A glycine lay in the middle of the binding site on the putative anti-sigma-factor antagonist from Magnetofaba australis. Having no side chain, it left a stretch of helix backbone exposed among leucines and methionines, with charged residues around the rim.

The target sequence: MMSDSSIDIKISGRNVAITPRGKLSINNGFDETRPVLNQFRDEKAESIEVDLTHCTHIDSSGLGLLLMLQEACANKVRLLHPQPGVASVLKTALMERIMEVVA

The starting nanobody: QVQLQESGGGLVQPGGSLRLSCAASGSISSINIMGWYRQTPGNQRELVATINIFGFAYYADSLKGRFTISRENAENTVYLQMNSLKPEDTAIYYCKYSQFRRGSPPDVYWGQGTQVTVSS

Structure prediction before any mutation:
């Protein structure tokens, strides 16, 4: 039985591309993102882009994961193409203050 | 300015437990991460665990299952519950506080450290 949620991660040097699908939460992305957090804890990633095109929902644990990705990145994490509901959550959580949100 | 106050270290027998705490005070940001690192002589500080304001906890792979990080956001206090302690857990444990303002990088603060010694 396939999960309704998944996450794809590509690491190329110090550049990371993350594509969550469905719900972004601790239950649906943490194990997959753990290598990114491990690899870039001390020597930061140059870029992290999270493509939110297919992300339908984000809860507080998902916001926590995004904040950990920002700590692992030397530059602002880029959050790409959030759907309206997710975009509203990001705005309410003030993520635009510390990350770049690209419509 | 942020000040960090650590407590809870000490001497314990193998298999025992300790609970560390660290309270942050001063100019606290609403977006922050707190955590614990540890250091043995001759080695660099290594991550133990972090937990952010949203409750997301992240642990070093080697410590998974024995340690639990938690926080009280209203008091800006982080805790580390350490169970099944082993002699190799002997180290100075440092509280780390990172807070985000506009732009990157975050402001980072370190505690003075608290000694944990696991010895029979």
């Amino acid at each position: 039985m396939m999960s309704d949620s998944s996450i794809d991660i590509k690491i190329s040097g110090r550049n990371v591309a993350i594509t969550p699908r469905g719900k972004l939460s601790i239950n649906n992305g943490f194990d997959e993102t753990r290598p990114v957090l491990n690899q870039f804890r001390d020597e930061k990633a140059e870029s992290i882009e999270v493509d939110l095109t297919h992300c339908t929902h984000i809860d507080s644990s998902g916001l926590g994961l995004l904040l950990m990705l920002q700590e692992a990145c030397a530059n602002k994490v880029r959050l790409l193409h959030p759907q309206p509901g997710v975009a509203s959550v990001l705005k309410t959580a003030l993520m635009e203050r510390i990350m770049e949100v690209v419509a | 300015q942020v000040q960090l106050q650590e407590s809870g270290g000490g001497l314990v027998q193998p298999g025992g437990s300790l609970r560390l705490s660290c309270a942050a005070s001063g100019s606290i940001s609403s977006i922050n991460i707190m955590g614990w690192y540890r250091q043995t002589p001759g080695n660099q500080r290594e991550l133990v665990a972090t937990i952010n304001i949203f409750g997301f906890a992240y642990y070093a792979d080697s410590l998974k299952g024995r340690f639990t990080i938690s926080r009280e956001n209203a008091e800006n206090t982080v805790y580390l519950q350490m169970n099944s302690l082993k002699p190799e857990d002997t180290a100075i444990y440092y509280c780390k506080y990172s807070q985000f303002r506009r732009g990157s990088p975050p402001d980072v603060y370190w505690g003075q450290g608290t000694q944990v010694t696991v010895s029979s």

All structures here were predicted, and every effect on binding was computed from those models rather than measured. Numbering is sequential along each chain, not by an antibody scheme.

At the start, the nanobody's CDR2 loop surrounded that glycine, Gly64, with Asn52, Phe54 and Phe56. CDR1 leaned on target Leu67, and CDR3 reached target Glu71. Each candidate carried two swaps in the template, meaning the best nanobody so far.

The first candidate, N52V/F56I, was predicted to diminish binding sharply. Asn52 had hydrogen-bonded to the backbone of target Gly64, which a valine side chain cannot do. Phe56 had covered target Ile26, Phe30, Gly64, Leu65 and Met68, whereas isoleucine reached only Ser61. Nearby, binder Phe54 and Tyr58 also lost contacts.

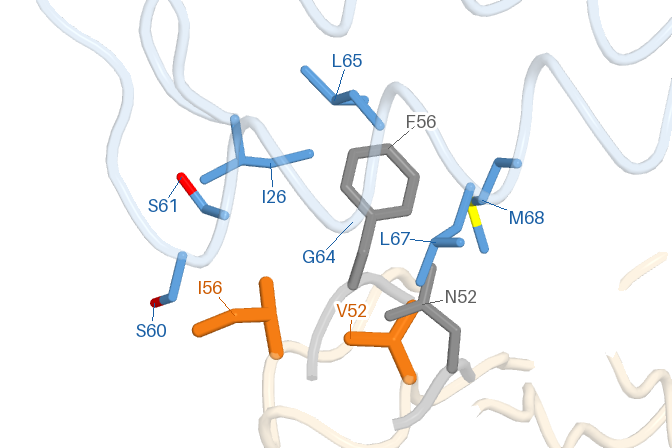
N52V/F56I beside target Ser61, Gly64 and Met68, with old side chains in gray, new ones in orange and target residues in blue. The close-ups each come from a single predicted structure, whose polar contacts are dashed; the text goes by what most predictions agree on, which may be fewer bonds.

With I31P/Y58R, computed binding went far down. Ile31 had touched target Leu67 and Ile98, while Tyr58 lay against Phe30, Arg34 and Leu37 and hydrogen-bonded to Asn38. The new complex could not be placed reliably, but an arginine beside target Arg34 might be repelled, and proline might distort CDR1.

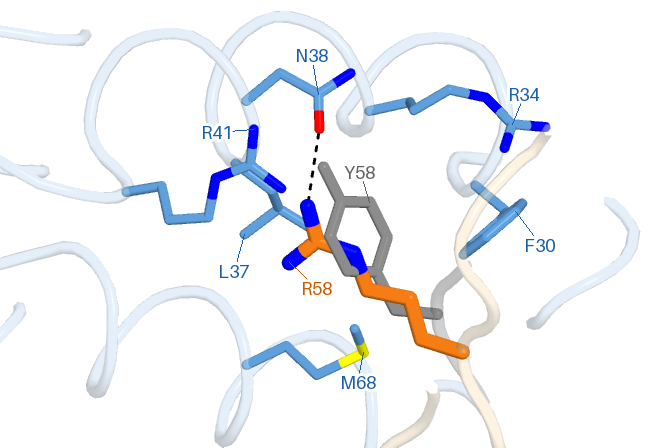
Y58R among target Phe30, Arg34, Leu37 and Asn38.

I31Q/F54W underperformed badly in silico and gave no trustworthy structure. Glutamine put a polar amide at a greasy contact, and tryptophan may have been too large for Phe54's place among target Leu63, Gly64, Leu67 and Met95.

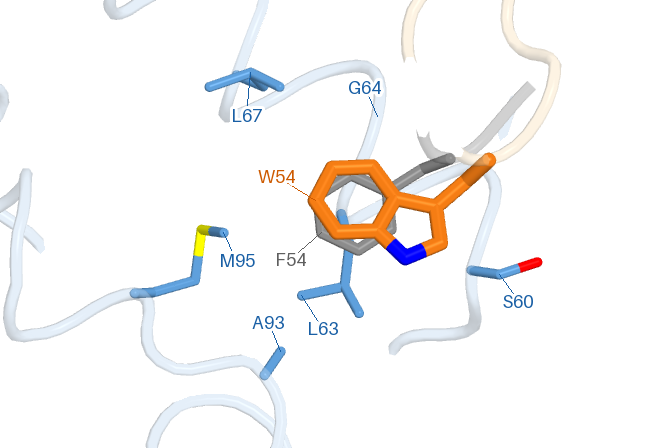
F54W overlaid on the template's pose, near target Leu63, Gly64 and Met95.

Predicted affinity fell steeply for I33V/F54Y, leaving the binding geometry uncertain. Valine trimmed a carbon from a side chain touching target Leu67, Met68 and Glu71, and tyrosine added a hydroxyl in largely nonpolar surroundings. Either small change could have upset a close fit.

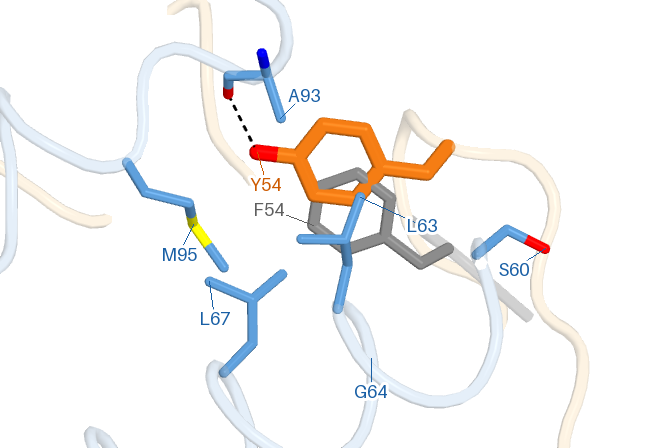
F54Y beside target Leu63, Leu67 and Met95.

Y59W/F100L was predicted to destabilize the complex. Binder position 59 kept its hydrogen bond to target Arg34, which used the binder's backbone. Leu100 retained target Leu67, Glu71 and Ile98 but lost Gln70, perhaps through shorter reach, and binder Ser104 lost its bond to the backbone of target Ala74.

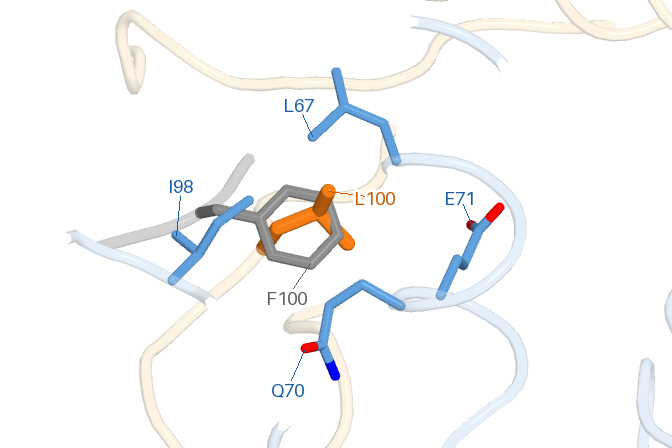
F100L against target Leu67, Gln70, Glu71 and Ile98.

For F56W/G103R, computed binding went down heavily, and no dependable model emerged. Tryptophan may have crowded the helix around target Gly64. Binder Gly103 had only grazed target Lys76 and Arg97, both potentially unfriendly neighbors for another positive charge.

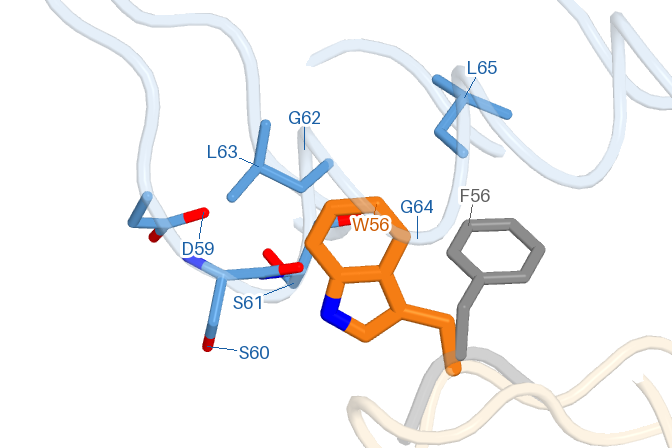
F56W overlaid on the template's pose, near target Ser61, Gly64 and Leu65.

N52G/F56I left predicted affinity about level, and the template stayed. Gly52 merely brushed target Leu67, but Ile56 now reached Gly64 and Met68 as well as Ser61, while some CDR1 and CDR3 contacts slipped away. This candidate differed from the first only at position 52, where glycine fared much better than valine. A branched side chain there probably kept the loop from settling against the helix.

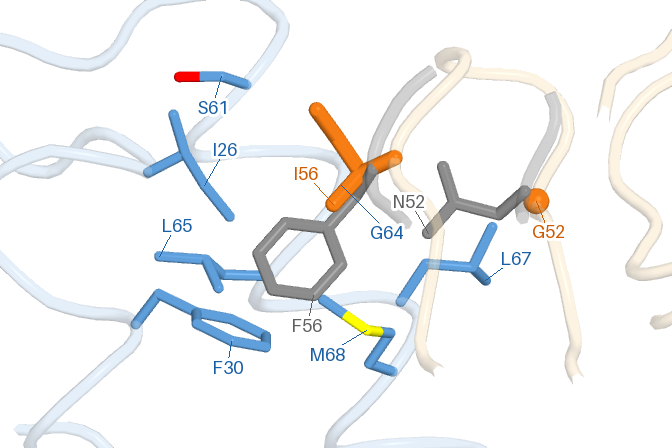
N52G/F56I beside target Ser61, Gly64, Leu67 and Met68.

I31F/Y59F was predicted to boost binding greatly and became the template. Where Ile31 had touched target Leu67 and Ile98, Phe31 met Leu94, Met95 and Ile98, a hydrophobic patch well suited to a ring. Phe59 kept the backbone bond to target Arg34, and binder Ser104 switched its hydrogen bond from target Ala74 to Gln70. The contacts point toward Phe31, though neither swap was tested alone.

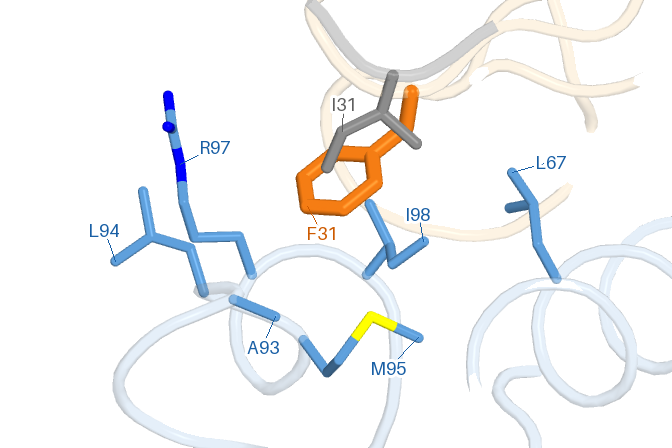
I31F near target Leu67, Leu94, Met95 and Ile98.

On this template, N52H/F54Y made predicted affinity fall sharply, with no reliable placement on the target. Histidine may have been too bulky beside target Gly64, and tyrosine again brought a hydroxyl to Phe54's greasy seat.

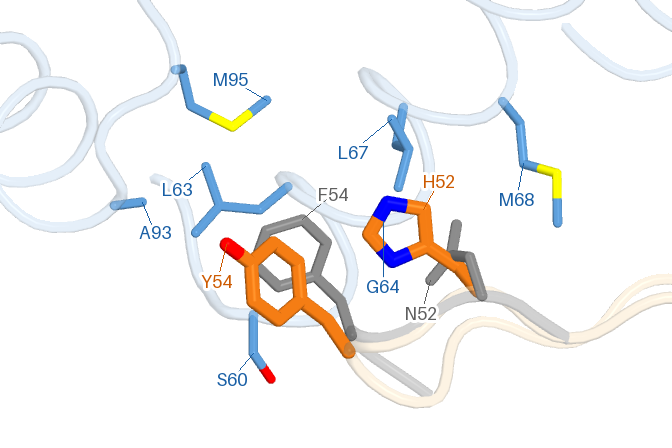
N52H/F54Y overlaid on the template's pose, near target Gly64, Leu67 and Met95.

N52D/Y58F outperformed the template in silico, so both swaps were carried forward alongside I31F/Y59F. Asp52, nearly asparagine's shape, stayed against target Gly64, Leu67 and Met68 without the backbone hydrogen bond. Phe58 kept target Arg34 and Leu37 and gained Met68, giving up Phe30 and the bond to Asn38. Better nonpolar packing may have compensated, but the contacts alone did not explain the gain.

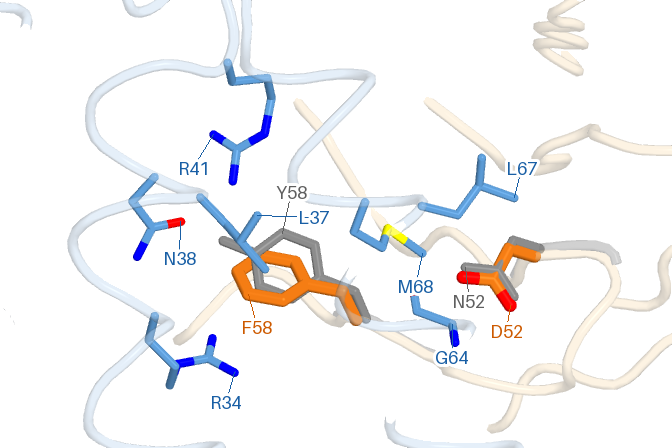
N52D/Y58F among target Arg34, Leu37, Gly64 and Met68.

F31Y/F58I was predicted to destabilize the complex severely, and its contacts could not be established. Tyrosine brought a hydroxyl toward target Leu94, Met95 and Ile98, while isoleucine removed the flat ring that had rested on Arg34, Leu37 and Met68. Either could have been costly.

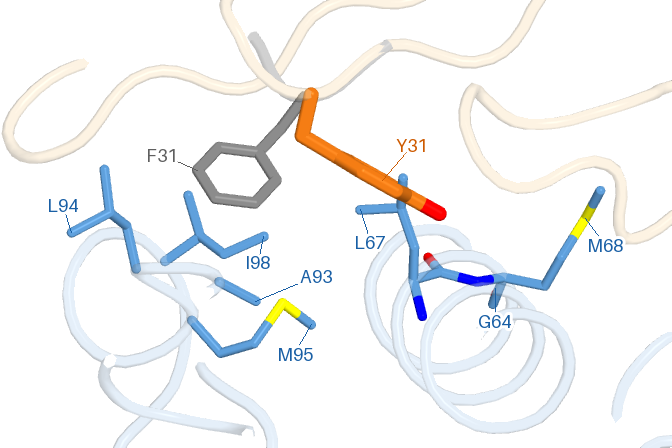
F31Y overlaid on the template's pose, near target Leu94, Met95 and Ile98.

F31Y/S104N sent computed binding far down, without a credible structure. In the current template, Ser104 touched target Asn75 and hydrogen-bonded to the backbone of Cys73 and Ala74, an arrangement the longer asparagine might not match. Tyr31 had now appeared in two large losses, suggesting, without proving, that its hydroxyl was unwelcome.

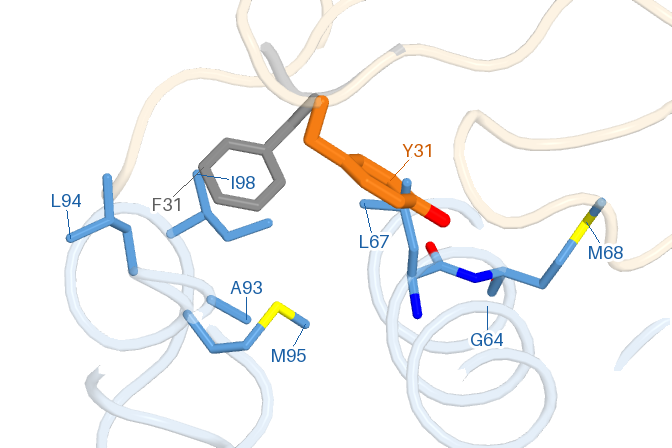
F31Y superimposed on the template's pose, beside target Leu67, Ala93 and Met95.

F56V/F58W underperformed by a wide margin in silico, and its position on the target was unresolved. Valine was probably too short to cover target Phe30, Gly64, Leu65 and Met68 as Phe56 had, and a larger ring at 58 did not make up for it.

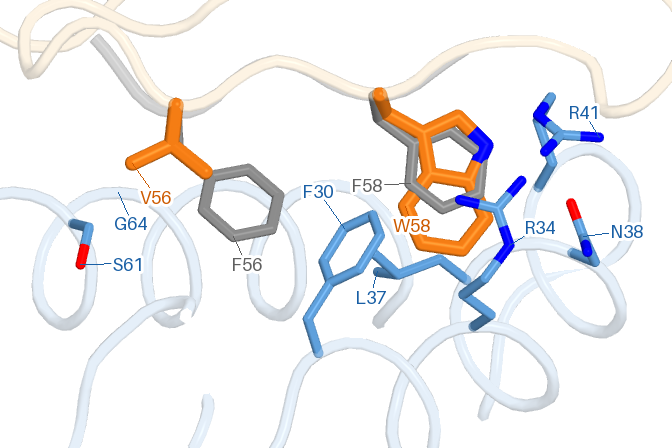
F56V/F58W overlaid on the template's pose, near target Phe30, Arg34 and Gly64.

F54V/S104N was predicted to diminish binding greatly. With no dependable model, the likely costs were the loss of the ring spanning target Leu63, Leu67 and Met95, and disruption of serine's bonds to the target backbone.

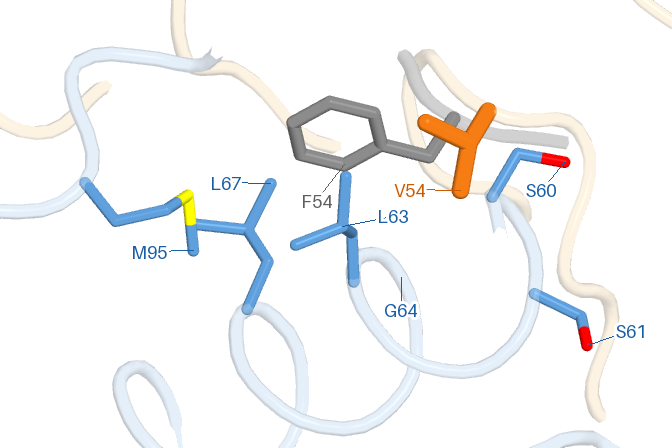
F54V overlaid on the template's pose, near target Leu63, Leu67 and Met95.

With D52L/K96R, predicted affinity fell a long way and the geometry became uncertain. Leucine added bulk close to target Gly64. Binder Lys96 had formed a salt bridge with target Glu71, and although arginine kept the charge, its broader tip may not have fitted.

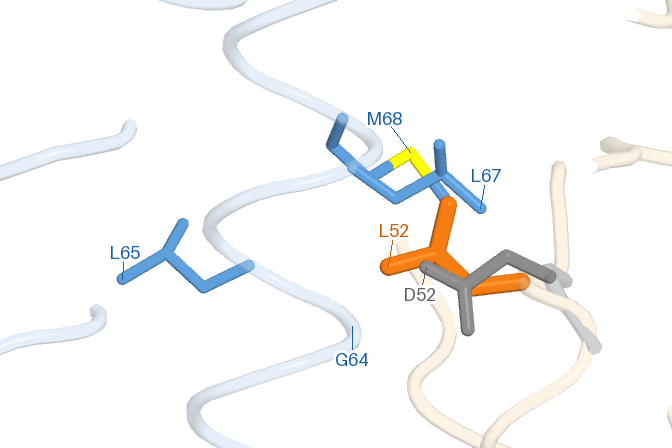
D52L overlaid on the template's pose, near target Gly64, Leu67 and Met68.

R102Y/S104A drove computed binding steeply down, leaving no convincing complex. Alanine lacked the hydroxyl that serine could offer to the backbone of target Cys73 and Ala74. Binder Arg102 had only skimmed target Lys76, Arg97 and Ile98, but replacing it might have reshaped CDR3.

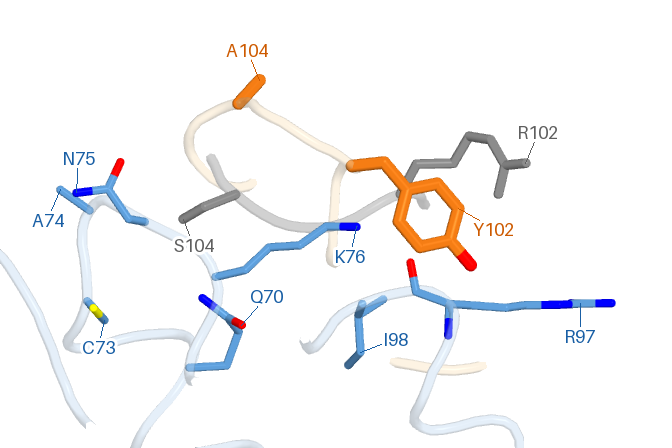
R102Y/S104A overlaid on the template's pose, near target Cys73, Ala74, Lys76 and Arg97.

F31P/R101K underperformed heavily in silico. Pro31 touched target Leu67 and Ile98 but gave up Leu94 and Met95. Binder Asp52 also lost target Met68, and binder Phe54 lost Gly64. Lys101 grazed target Arg97 and Ile98 just as arginine had, making the change at 31 the likelier cause.

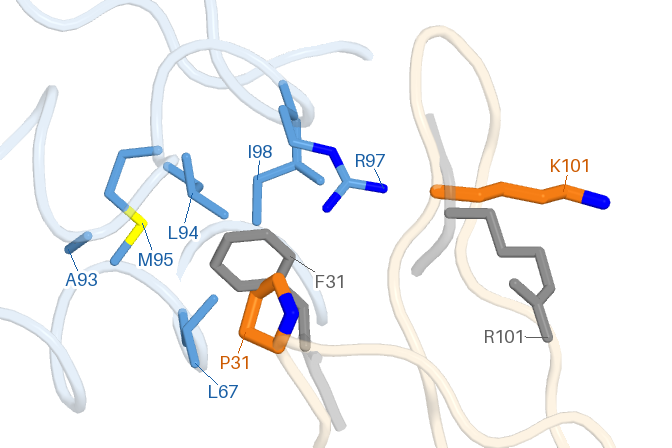
F31P/R101K beside target Leu94, Met95, Arg97 and Ile98.

D52L/R101E was predicted to destabilize the complex strongly and yielded no reliable structure. A glutamate near target Arg97 might seem attractive, but binder position 101 had made only glancing contact. Crowding by Leu52 was again a plausible explanation.

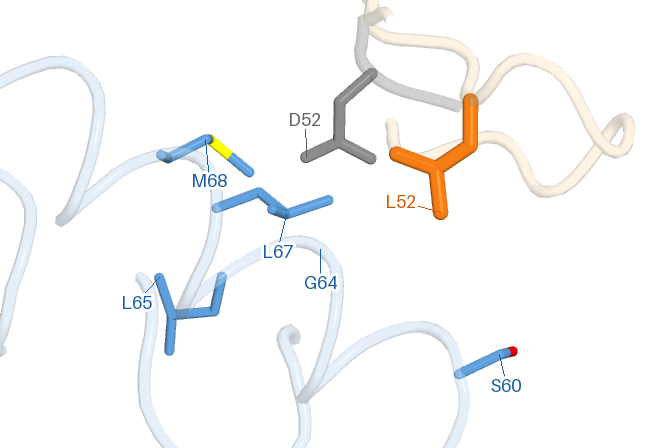
D52L against target Gly64, Leu65, Leu67 and Met68.

For F54N/S98H, predicted affinity fell sharply, and the new contacts could not be trusted. Asparagine replaced a hydrophobic ring with a small polar group, while histidine may have been too large to preserve Ser98's hydrogen bond to target Glu71.

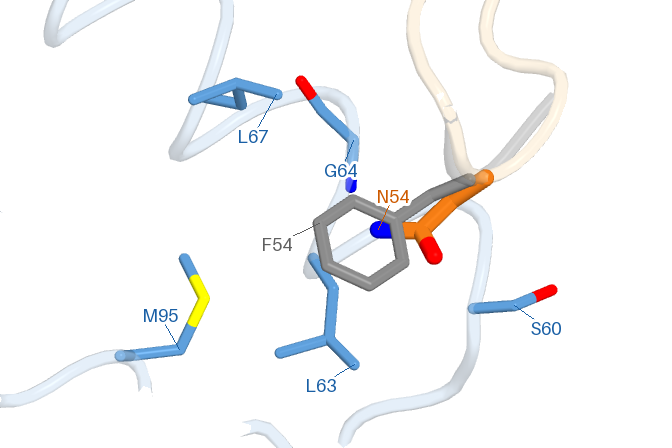
F54N overlaid on the template's pose, near target Leu63, Gly64 and Met95.

The best design overall carried I31F/N52D/Y58F/Y59F. It far outperformed the starting nanobody in silico, and its interface was modelled with confidence.

Its sequence: QVQLQESGGGLVQPGGSLRLSCAASGSISSFNIMGWYRQTPGNQRELVATIDIFGFAFFADSLKGRFTISRENAENTVYLQMNSLKPEDTAIYYCKYSQFRRGSPPDVYWGQGTQVTVSS

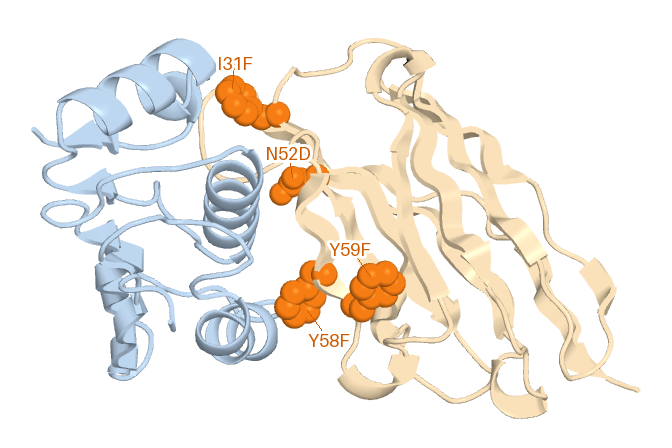
The whole final complex, with the target in pale blue, the binder in pale orange and the I31F/N52D/Y58F/Y59F side chains as orange spheres.

For this target, the predictions favored plain phenylalanine rings across the hydrophobic center. Binder Phe31 covered target Leu94, Met95 and Ile98; binder Phe54 and Phe56 flanked target Gly64; binder Phe58 lay on target Arg34, Leu37 and Met68; and binder Phe100 joined Ile33 over target Leu67 and Glu71. Binder position 52, facing the glycine, appeared to need something compact, with aspartate, asparagine and glycine all accommodated.

At the rim, the favored design paired binder Asp61 with target Arg34, binder Lys96 and Ser98 with target Glu71, and a small Ser104 with the target's backbone. Binder position 59 bonded through its own backbone.

Because swaps came in pairs, most individual blame remained uncertain. Still, the models argued against valine, leucine or histidine at binder position 52, proline or polar groups at 31, tryptophan at 54, 56 or 58, and every replacement tried for Phe54 or Ser104.